The target was the DUF4325 domain-containing protein from Aquiflexum balticum.

Target sequence: MSVTSVFRLRTSVLFVVDIGLLAKKRITILCNCMTINFSHIGNILGARVLGEEIRKEISSALARNEFVTFDFSGVDFISHGFADECFGKLLLTMKIEELKKKTTFKNANTLVKRTIAFALKERLLQLKSV

Starting nanobody, numbered sequentially along its chain: QVQLQESGGGLVQAGGSLRLSCAVSGSISSIDSTGWYRQAPGKQREFVASIDSRGRTYYRDSVKGRFTISRDNAKNTVYLQMNSLKPEDTAVYYCNADLGWLSLLAGDLDYWGQGTQVTVSS

Structure prediction before any mutation:
Amino acid sequence: MSVTSVFRLRTSVLFVVDIGLLAKKRITILCNCMTINFSHIGNILGARVLGEEIRKEISSALARNEFVTFDFSGVDFISHGFADECFGKLLLTMKIEELKKKTTFKNANTLVKRTIAFALKERLLQLKSV
Amino acid sequence: QVQLQESGGGLVQAGGSLRLSCAVSGSISSIDSTGWYRQAPGKQREFVASIDSRGRTYYRDSVKGRFTISRDNAKNTVYLQMNSLKPEDTAVYYCNADLGWLSLLAGDLDYWGQGTQVTVSS
């Protein structure tokens, strides 16, 4: 078993859309979704190498047009290095607006949220044009 | 801009059930997920369950199988059905609305209810 398989939940969501004049027609839209449960790795996440490995999985899922959910329930702390490797460096290959459309985060405490935001803002400043 | 009104707390015997409700109003379209946290005396507030805008649900391991979160979009209300209650479930339960990326980038703009007490007696 790979470490990446422990992080993944794949969910297909079926949407039922009724389109009718004389008869109901249903259009089924399949959505590929992935959830990364960070607390399954640990309550404290600090390693840059771990952040890099997770970022590679995120990038792969996004390349497959999957929507990615970052679940931080049960995570007490992440380091700046982890946050930069996992999330900040995504901005080296995609714009923040694209990342916002294809991902979300859930259940993160205030400290974790601020650490992620700081890493993203640092990269945005680095990429800012003159 | 988001208002949360909790109801349904109370005293119940172990093994019993309660249903918590969280009526959501205001800028509902901006909410990424709605959920429940709880805080027992002397403990940190902890995640219980949440439901996101796509309908996916998330549970703390210790409540999985006993608690069910759901949403009624017509009433803009999120429910937490709590079955097989144990004394360890005793806490103040808070409804929370997380705005996702907006909460993150705008400096942690989560919305919280006032809390409702759940007491499970033996």

All structures and binding effects here were computed, not measured, and may be mistaken.

Round 1 paired p.Ser50Val with p.Asp108Ser, and the predicted effect on affinity was severely detrimental. The binder's Ser50, in CDR2, had hydrogen-bonded to target Asn107, while its Asp108, in CDR3, had formed a salt bridge with target Lys113. Valine lacks a hydroxyl and serine lacks a charge, so either loss could have mattered. The variant could not be placed reliably on the target, and the starting sequence remained the working design.

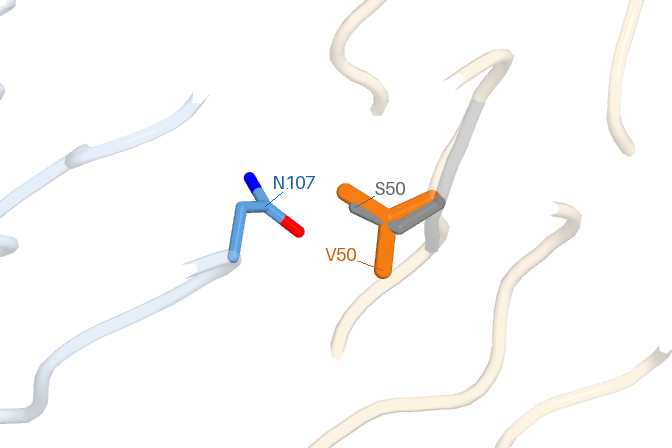
The p.Ser50Val site, overlaid on the earlier pose, with the old side chain gray, the new one orange and target Asn107 blue. Only one of the repeated predictions is pictured each time, with dashes for its possible hydrogen bonds; the text counts only contacts that most of the models share.

Round 2 set p.Tyr58Thr and p.Gly100Ile against the working design, which held a large advantage in predicted binding. Binder Tyr58 (CDR2) had only grazed target Thr69, Asp71, Lys106 and Asn107, and binder Gly100 (CDR3) had brushed target Thr104. Such light contacts hardly explained why no dependable pose emerged. Perhaps position 58 needed its ring, or CDR3 needed glycine's small size and flexibility.

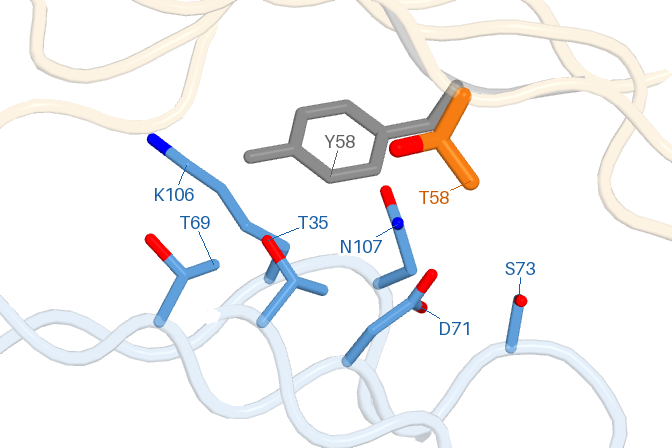
The p.Tyr58Thr site, overlaid on the earlier pose, near target Thr69, Asp71, Lys106 and Asn107.

After p.Ser50Met and p.Asp108Thr in round 3, the binder showed a large loss in predicted affinity relative to the working design. Its placement was uncertain, but methionine was a poor substitute for the hydroxyl that had bonded to target Asn107, and threonine could not form a salt bridge with target Lys113. The two effects could not be separated.

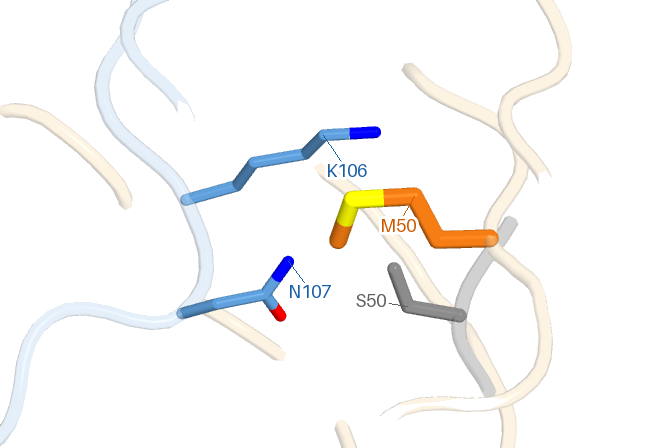
The p.Ser50Met site with target Lys106 and Asn107.

With p.Gly100Thr and p.Leu105Pro in place in round 4, modelled binding was far weaker than for the working design, with no trustworthy pose. Binder Leu105 had hydrogen-bonded through its backbone to target Lys121. Proline restricts the backbone and has no amide hydrogen, and threonine is less flexible than glycine, so either mutation may have distorted CDR3.

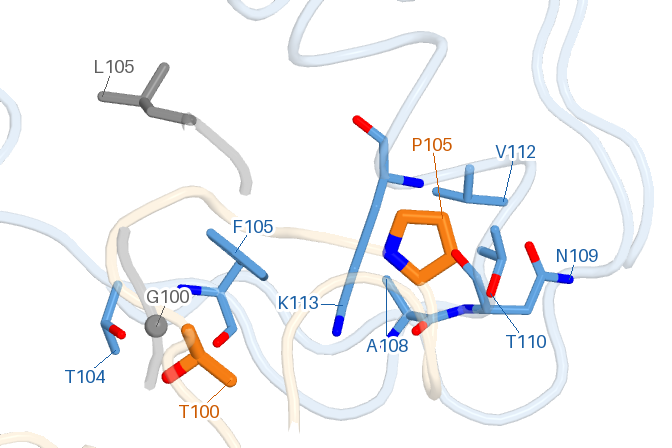
The p.Leu105Pro and p.Gly100Thr sites, overlaid on the earlier pose, near target Thr104, Phe105 and Lys113.

For the round 5 variant, p.Leu104Tyr with p.Leu109Asp, the predicted strength of binding grew. Binder Leu104 had rested against target Phe105, Lys113 and Ile116, whereas the tyrosine made no lasting contact, and position 109 made none before or after. Instead, binder Leu102 moved against target Phe105 and Lys113, and binder Trp101 gained a hydrogen bond to the backbone of target Lys100. The benefit may therefore have come from CDR3 rearranging. Both mutations entered the working design.

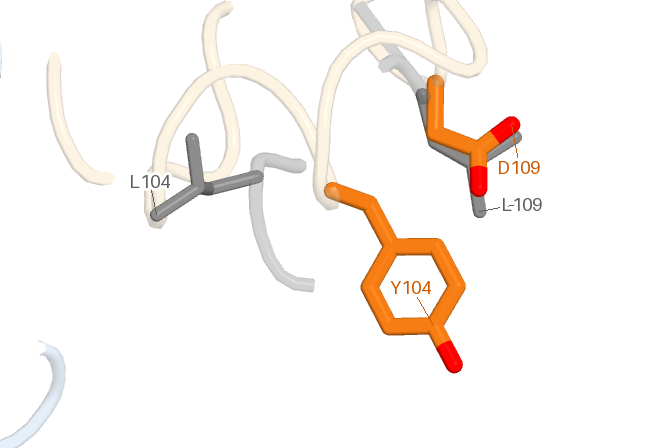
The p.Leu104Tyr and p.Leu109Asp sites, with the old binder overlaid on the new pose and no target residue close enough to draw.

Round 6 combined p.Ser50Pro and p.Tyr58Arg, and the expected effect on affinity was strongly detrimental. Binder Ser50 had bonded to target Asn107, and binder Tyr58 by then lay against target Asp71 and Asn107. No convincing complex was found. Proline removed the hydroxyl and arginine replaced a flat ring with a flexible, charged chain, plausibly disturbing both contacts with that asparagine.

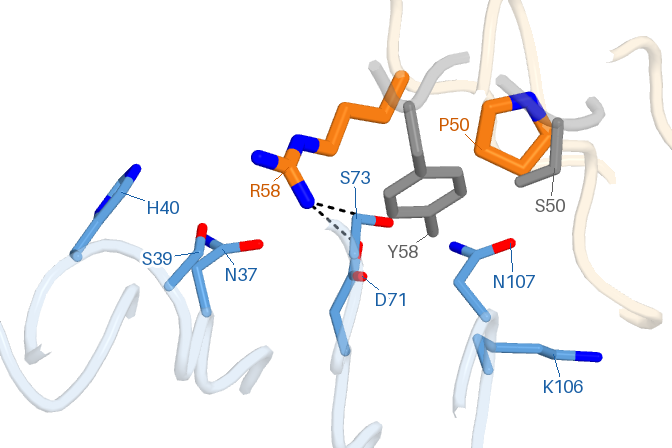
The p.Tyr58Arg and p.Ser50Pro sites near target Asp71, Ser73, Lys106 and Asn107.

Round 7 compared p.Tyr58His plus p.Trp101Gln with the working design, and predicted binding heavily favored the working design. Binder Trp101 had nestled among target Ile96, Leu99, Lys100, Phe105 and Leu120, hydrogen-bonding to target Thr103 and the backbones of Lys100 and Thr103. Glutamine can form hydrogen bonds but probably could not fill this largely hydrophobic site. Histidine may also have weakened packing on target Asp71 and Asn107, though the variant's pose was too uncertain to tell.

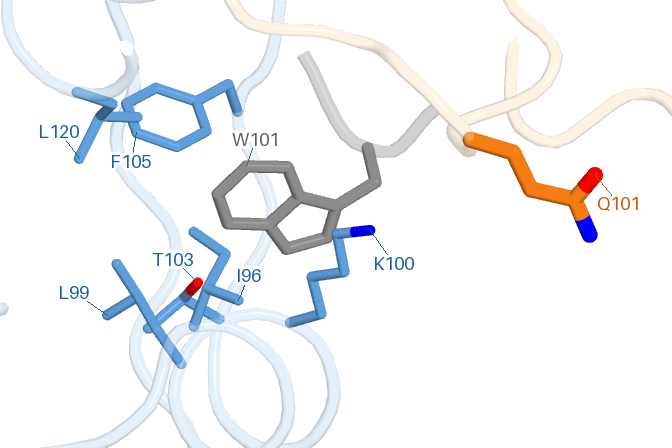
The p.Trp101Gln site, overlaid on the earlier pose, among target Ile96, Leu99, Lys100, Thr103, Phe105 and Leu120.

After p.Asp32Tyr and p.Ser33Asn in round 8, predicted affinity fell far below that of the working design. Both of these binder CDR1 residues had engaged target Lys106, Asp32 by a salt bridge and Ser33 by a hydrogen bond. Removing the charge and enlarging both side chains may have spoiled the fit around that lysine, although there was no reliable pose to inspect.

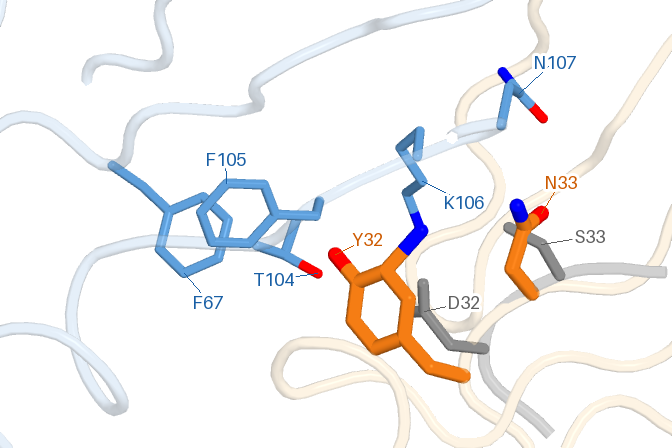
The p.Asp32Tyr and p.Ser33Asn sites near target Phe67, Thr104 and Lys106.

With p.Asp52Thr and p.Arg56Asn in round 9, computed binding was much weaker than for the working design. In the binder's CDR2, Thr52 still leaned on target Lys106 but lost the aspartate's salt bridge to it. Binder Arg56 had only skimmed target Thr35 and Thr69, and the asparagine made no persistent contact. The missing salt bridge seemed the likelier cause.

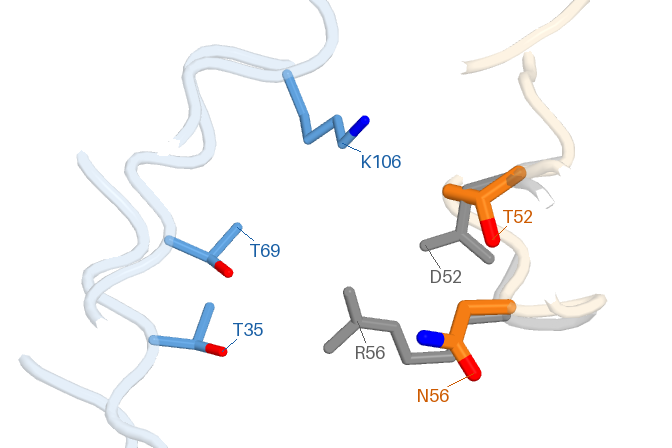
The p.Asp52Thr and p.Arg56Asn sites with target Thr35, Thr69 and Lys106.

For the p.Arg56Asn and p.Ala106Thr variant of round 10, predicted binding strengthened. Binder Asn56 again had no steady partner. Binder Ala106 had packed against target Arg114 and Ala117, whereas the threonine just brushed target Lys121, and binder Ser103 lost its packing on target Lys113. These contacts did not explain the gain. Both mutations were carried forward, and the tolerance of Asn56 here pointed further to p.Asp52Thr as the problem in round 9.

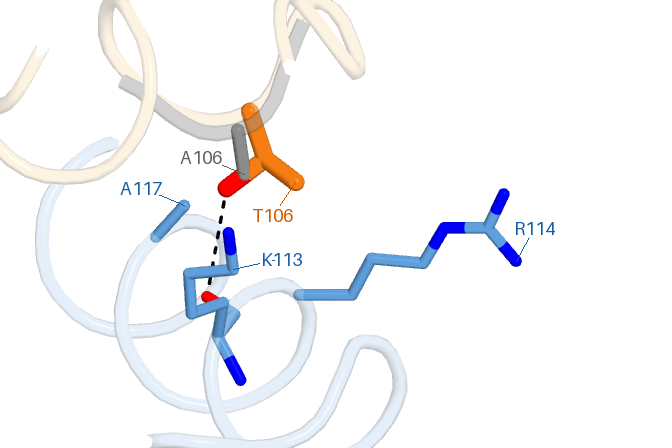
The p.Ala106Thr site with target Lys113, Arg114 and Ala117.

Round 11 brought p.Tyr58Phe, p.Tyr104Arg and p.Asp110Glu, and the predicted effect on affinity was beneficial. Binder Tyr58 had been packing only on target Asn107, but phenylalanine, the same ring without the hydroxyl, also covered target Thr69, Asp71 and Lys106. Binder Glu110 kept the salt bridge to target Lys113 and, perhaps through its longer reach, added a hydrogen bond to target Thr110. Binder position 104 still made no stable contact, while binder Ser103 regained its packing on target Lys113. All three mutations joined the working design, though none could be credited alone.

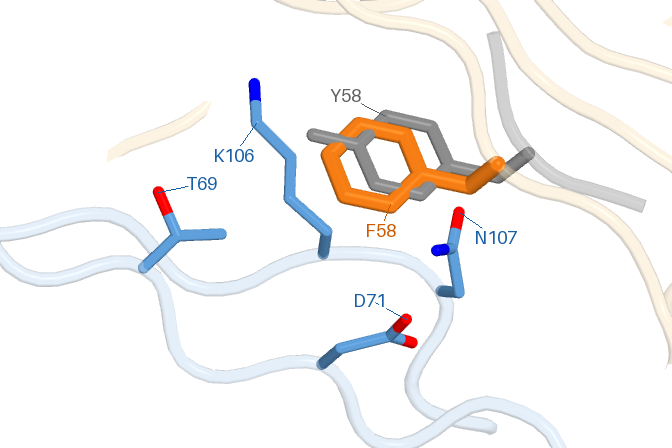
The p.Tyr58Phe site with target Thr69, Asp71, Lys106 and Asn107.

Round 12 weighed p.Phe58His and p.Leu105Tyr against the working design, which kept a wide lead in predicted binding. The smaller, more polar histidine merely grazed target Thr35, Thr69 and Lys106. Binder Tyr105 kept the leucine's contacts with target Lys121 and traded target Ala117 for Ile96, Lys100 and Leu124. New hydrogen bonds formed elsewhere, but binder Ser33 and Ser50 lost theirs, and binder Phe47 left target Ser73. The added contacts apparently could not offset the disruption around target Lys106 and Asn107.

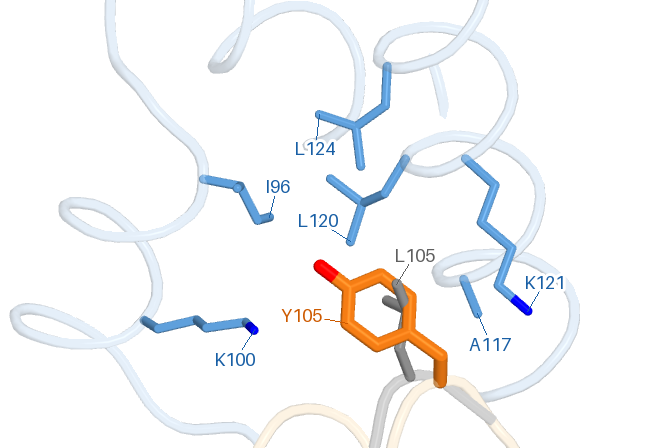
The p.Leu105Tyr site near target Ile96, Lys100, Ala117, Lys121 and Leu124.

After p.Ser33Gly and p.Leu102Ile in round 13, the binder lost predicted affinity relative to the working design. Glycine gave up the hydrogen bond to target Lys106. Isoleucine, which branches closer to the backbone than leucine, still met target Phe105, Lys113 and Ile116 but no longer reached Ala117. Either missing contact could have accounted for the decline.

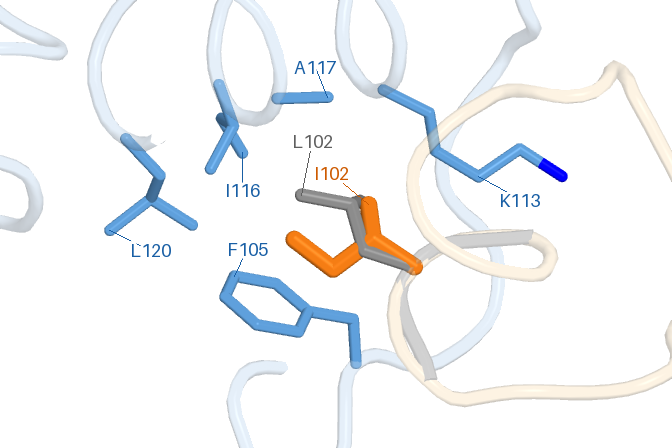
The p.Leu102Ile site with target Phe105, Lys113, Ile116, Ala117 and Leu120.

With p.Ser50Tyr and p.Asp108Glu in round 14, binding was predicted to be far weaker than for the working design. Binder Asp108 by then paired with target Arg114, and glutamate preserved that salt bridge. Binder Tyr50 lost the serine's bond to target Asn107 and lay against target Lys106, while binder Asp52 lost both its packing and its salt bridge with that lysine. The bulky ring may have displaced the aspartate, at a cost that new hydrogen bonds from binder Asp32 and Tyr37 did not repay.

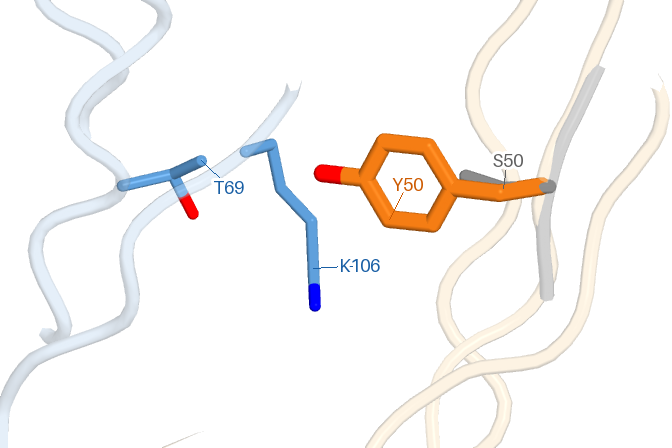
The p.Ser50Tyr site near target Thr69 and Lys106, with the old binder overlaid on the new pose.

For round 15's variant, carrying p.Asp52Ile, p.Arg54Val and p.Phe58Tyr, the computed strength of binding shrank sharply. Binder Val54 retained the arginine's packing on target Phe67, and binder Tyr58 hydrogen-bonded to target Thr69. Binder Ile52, however, left target Lys106 for Phe67. Binder Asp32 and Ser33 also lost their hold on that lysine, as binder Ser50 did on target Asn107. The unravelling of this polar network was the likely reason.

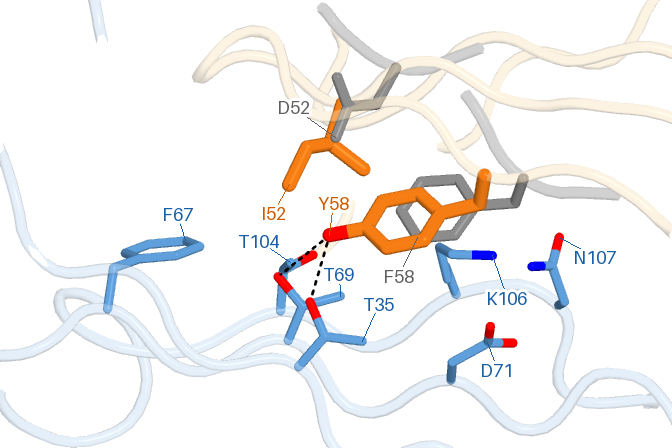
The p.Phe58Tyr and p.Asp52Ile sites near target Phe67, Thr69, Lys106 and Asn107.

Round 16 introduced p.Arg54Leu, p.Phe58Thr and p.Asp98Thr, and the modelled effect on affinity was highly detrimental. Binder Arg54 had rested on target Phe67, binder Phe58 had covered the patch around target Asn107, and binder Asp98 had formed a salt bridge with target Lys113. Losing the ring or the charge could have been costly, but no credible pose was available to show how.

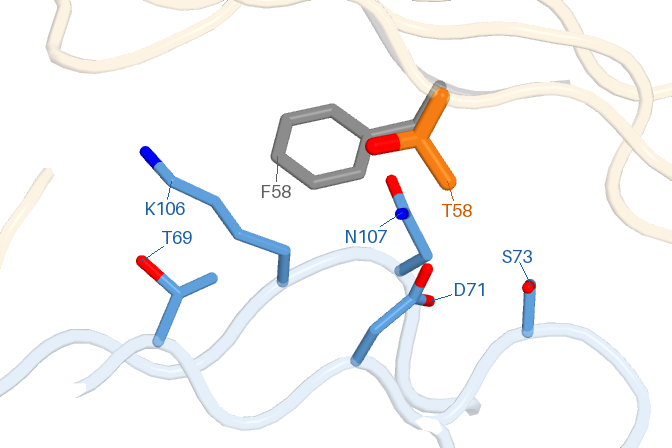
The p.Phe58Thr site, overlaid on the earlier pose, near target Thr69, Asp71, Lys106 and Asn107.

The best design overall was the working design from round 11, which had a confidently modelled interface and far better predicted binding than the start. Relative to the starting sequence, it carried p.Arg56Asn, p.Tyr58Phe, p.Leu104Arg, p.Ala106Thr, p.Leu109Asp and p.Asp110Glu.

Final sequence: QVQLQESGGGLVQAGGSLRLSCAVSGSISSIDSTGWYRQAPGKQREFVASIDSRGNTFYRDSVKGRFTISRDNAKNTVYLQMNSLKPEDTAVYYCNADLGWLSRLTGDDEYWGQGTQVTVSS

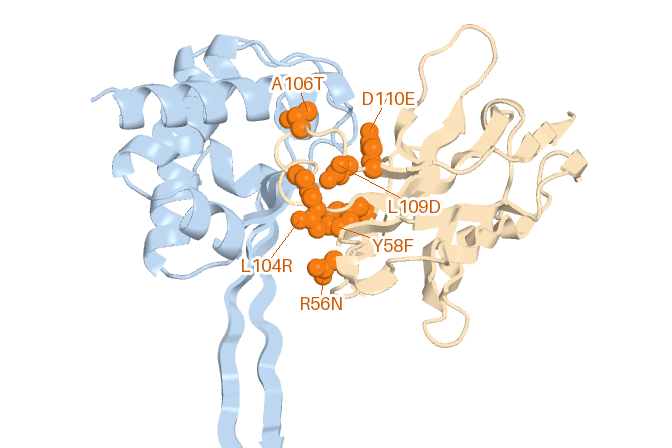
The whole final complex, with the target pale blue, the binder pale orange and side chains that differ from the start as orange spheres.

The predictions favored a binder that met the target's basic residues with acids and small hydroxyl groups. Binder Asp32, Ser33 and Asp52 surrounded target Lys106, and binder Ser50 bonded to neighboring target Asn107. Binder Asp98 and Glu110 paired with target Lys113, and binder Asp108 with target Arg114. In the final complex, binder Ser103 also bonded to target Lys113, and binder Thr106 to its backbone.

They also favored well-fitted nonpolar side chains: binder Trp101 among target Ile96, Leu99, Phe105 and Leu120, binder Leu102 and Leu105 along the target helix around Ala117, and binder Phe47 and Phe58 beside target Asn107. Binder positions 56, 104 and 109 accepted polar residues without needing a steady target contact.

Because mutations always came in groups, the warnings for single positions remained inferences. The predictions argued against replacing the binder's Ser50 with anything bulkier or nonpolar, putting branched side chains at its Gly100, exchanging its Phe58 or Trp101 for smaller polar or charged residues, and removing the acids that faced target Lys106 and Lys113.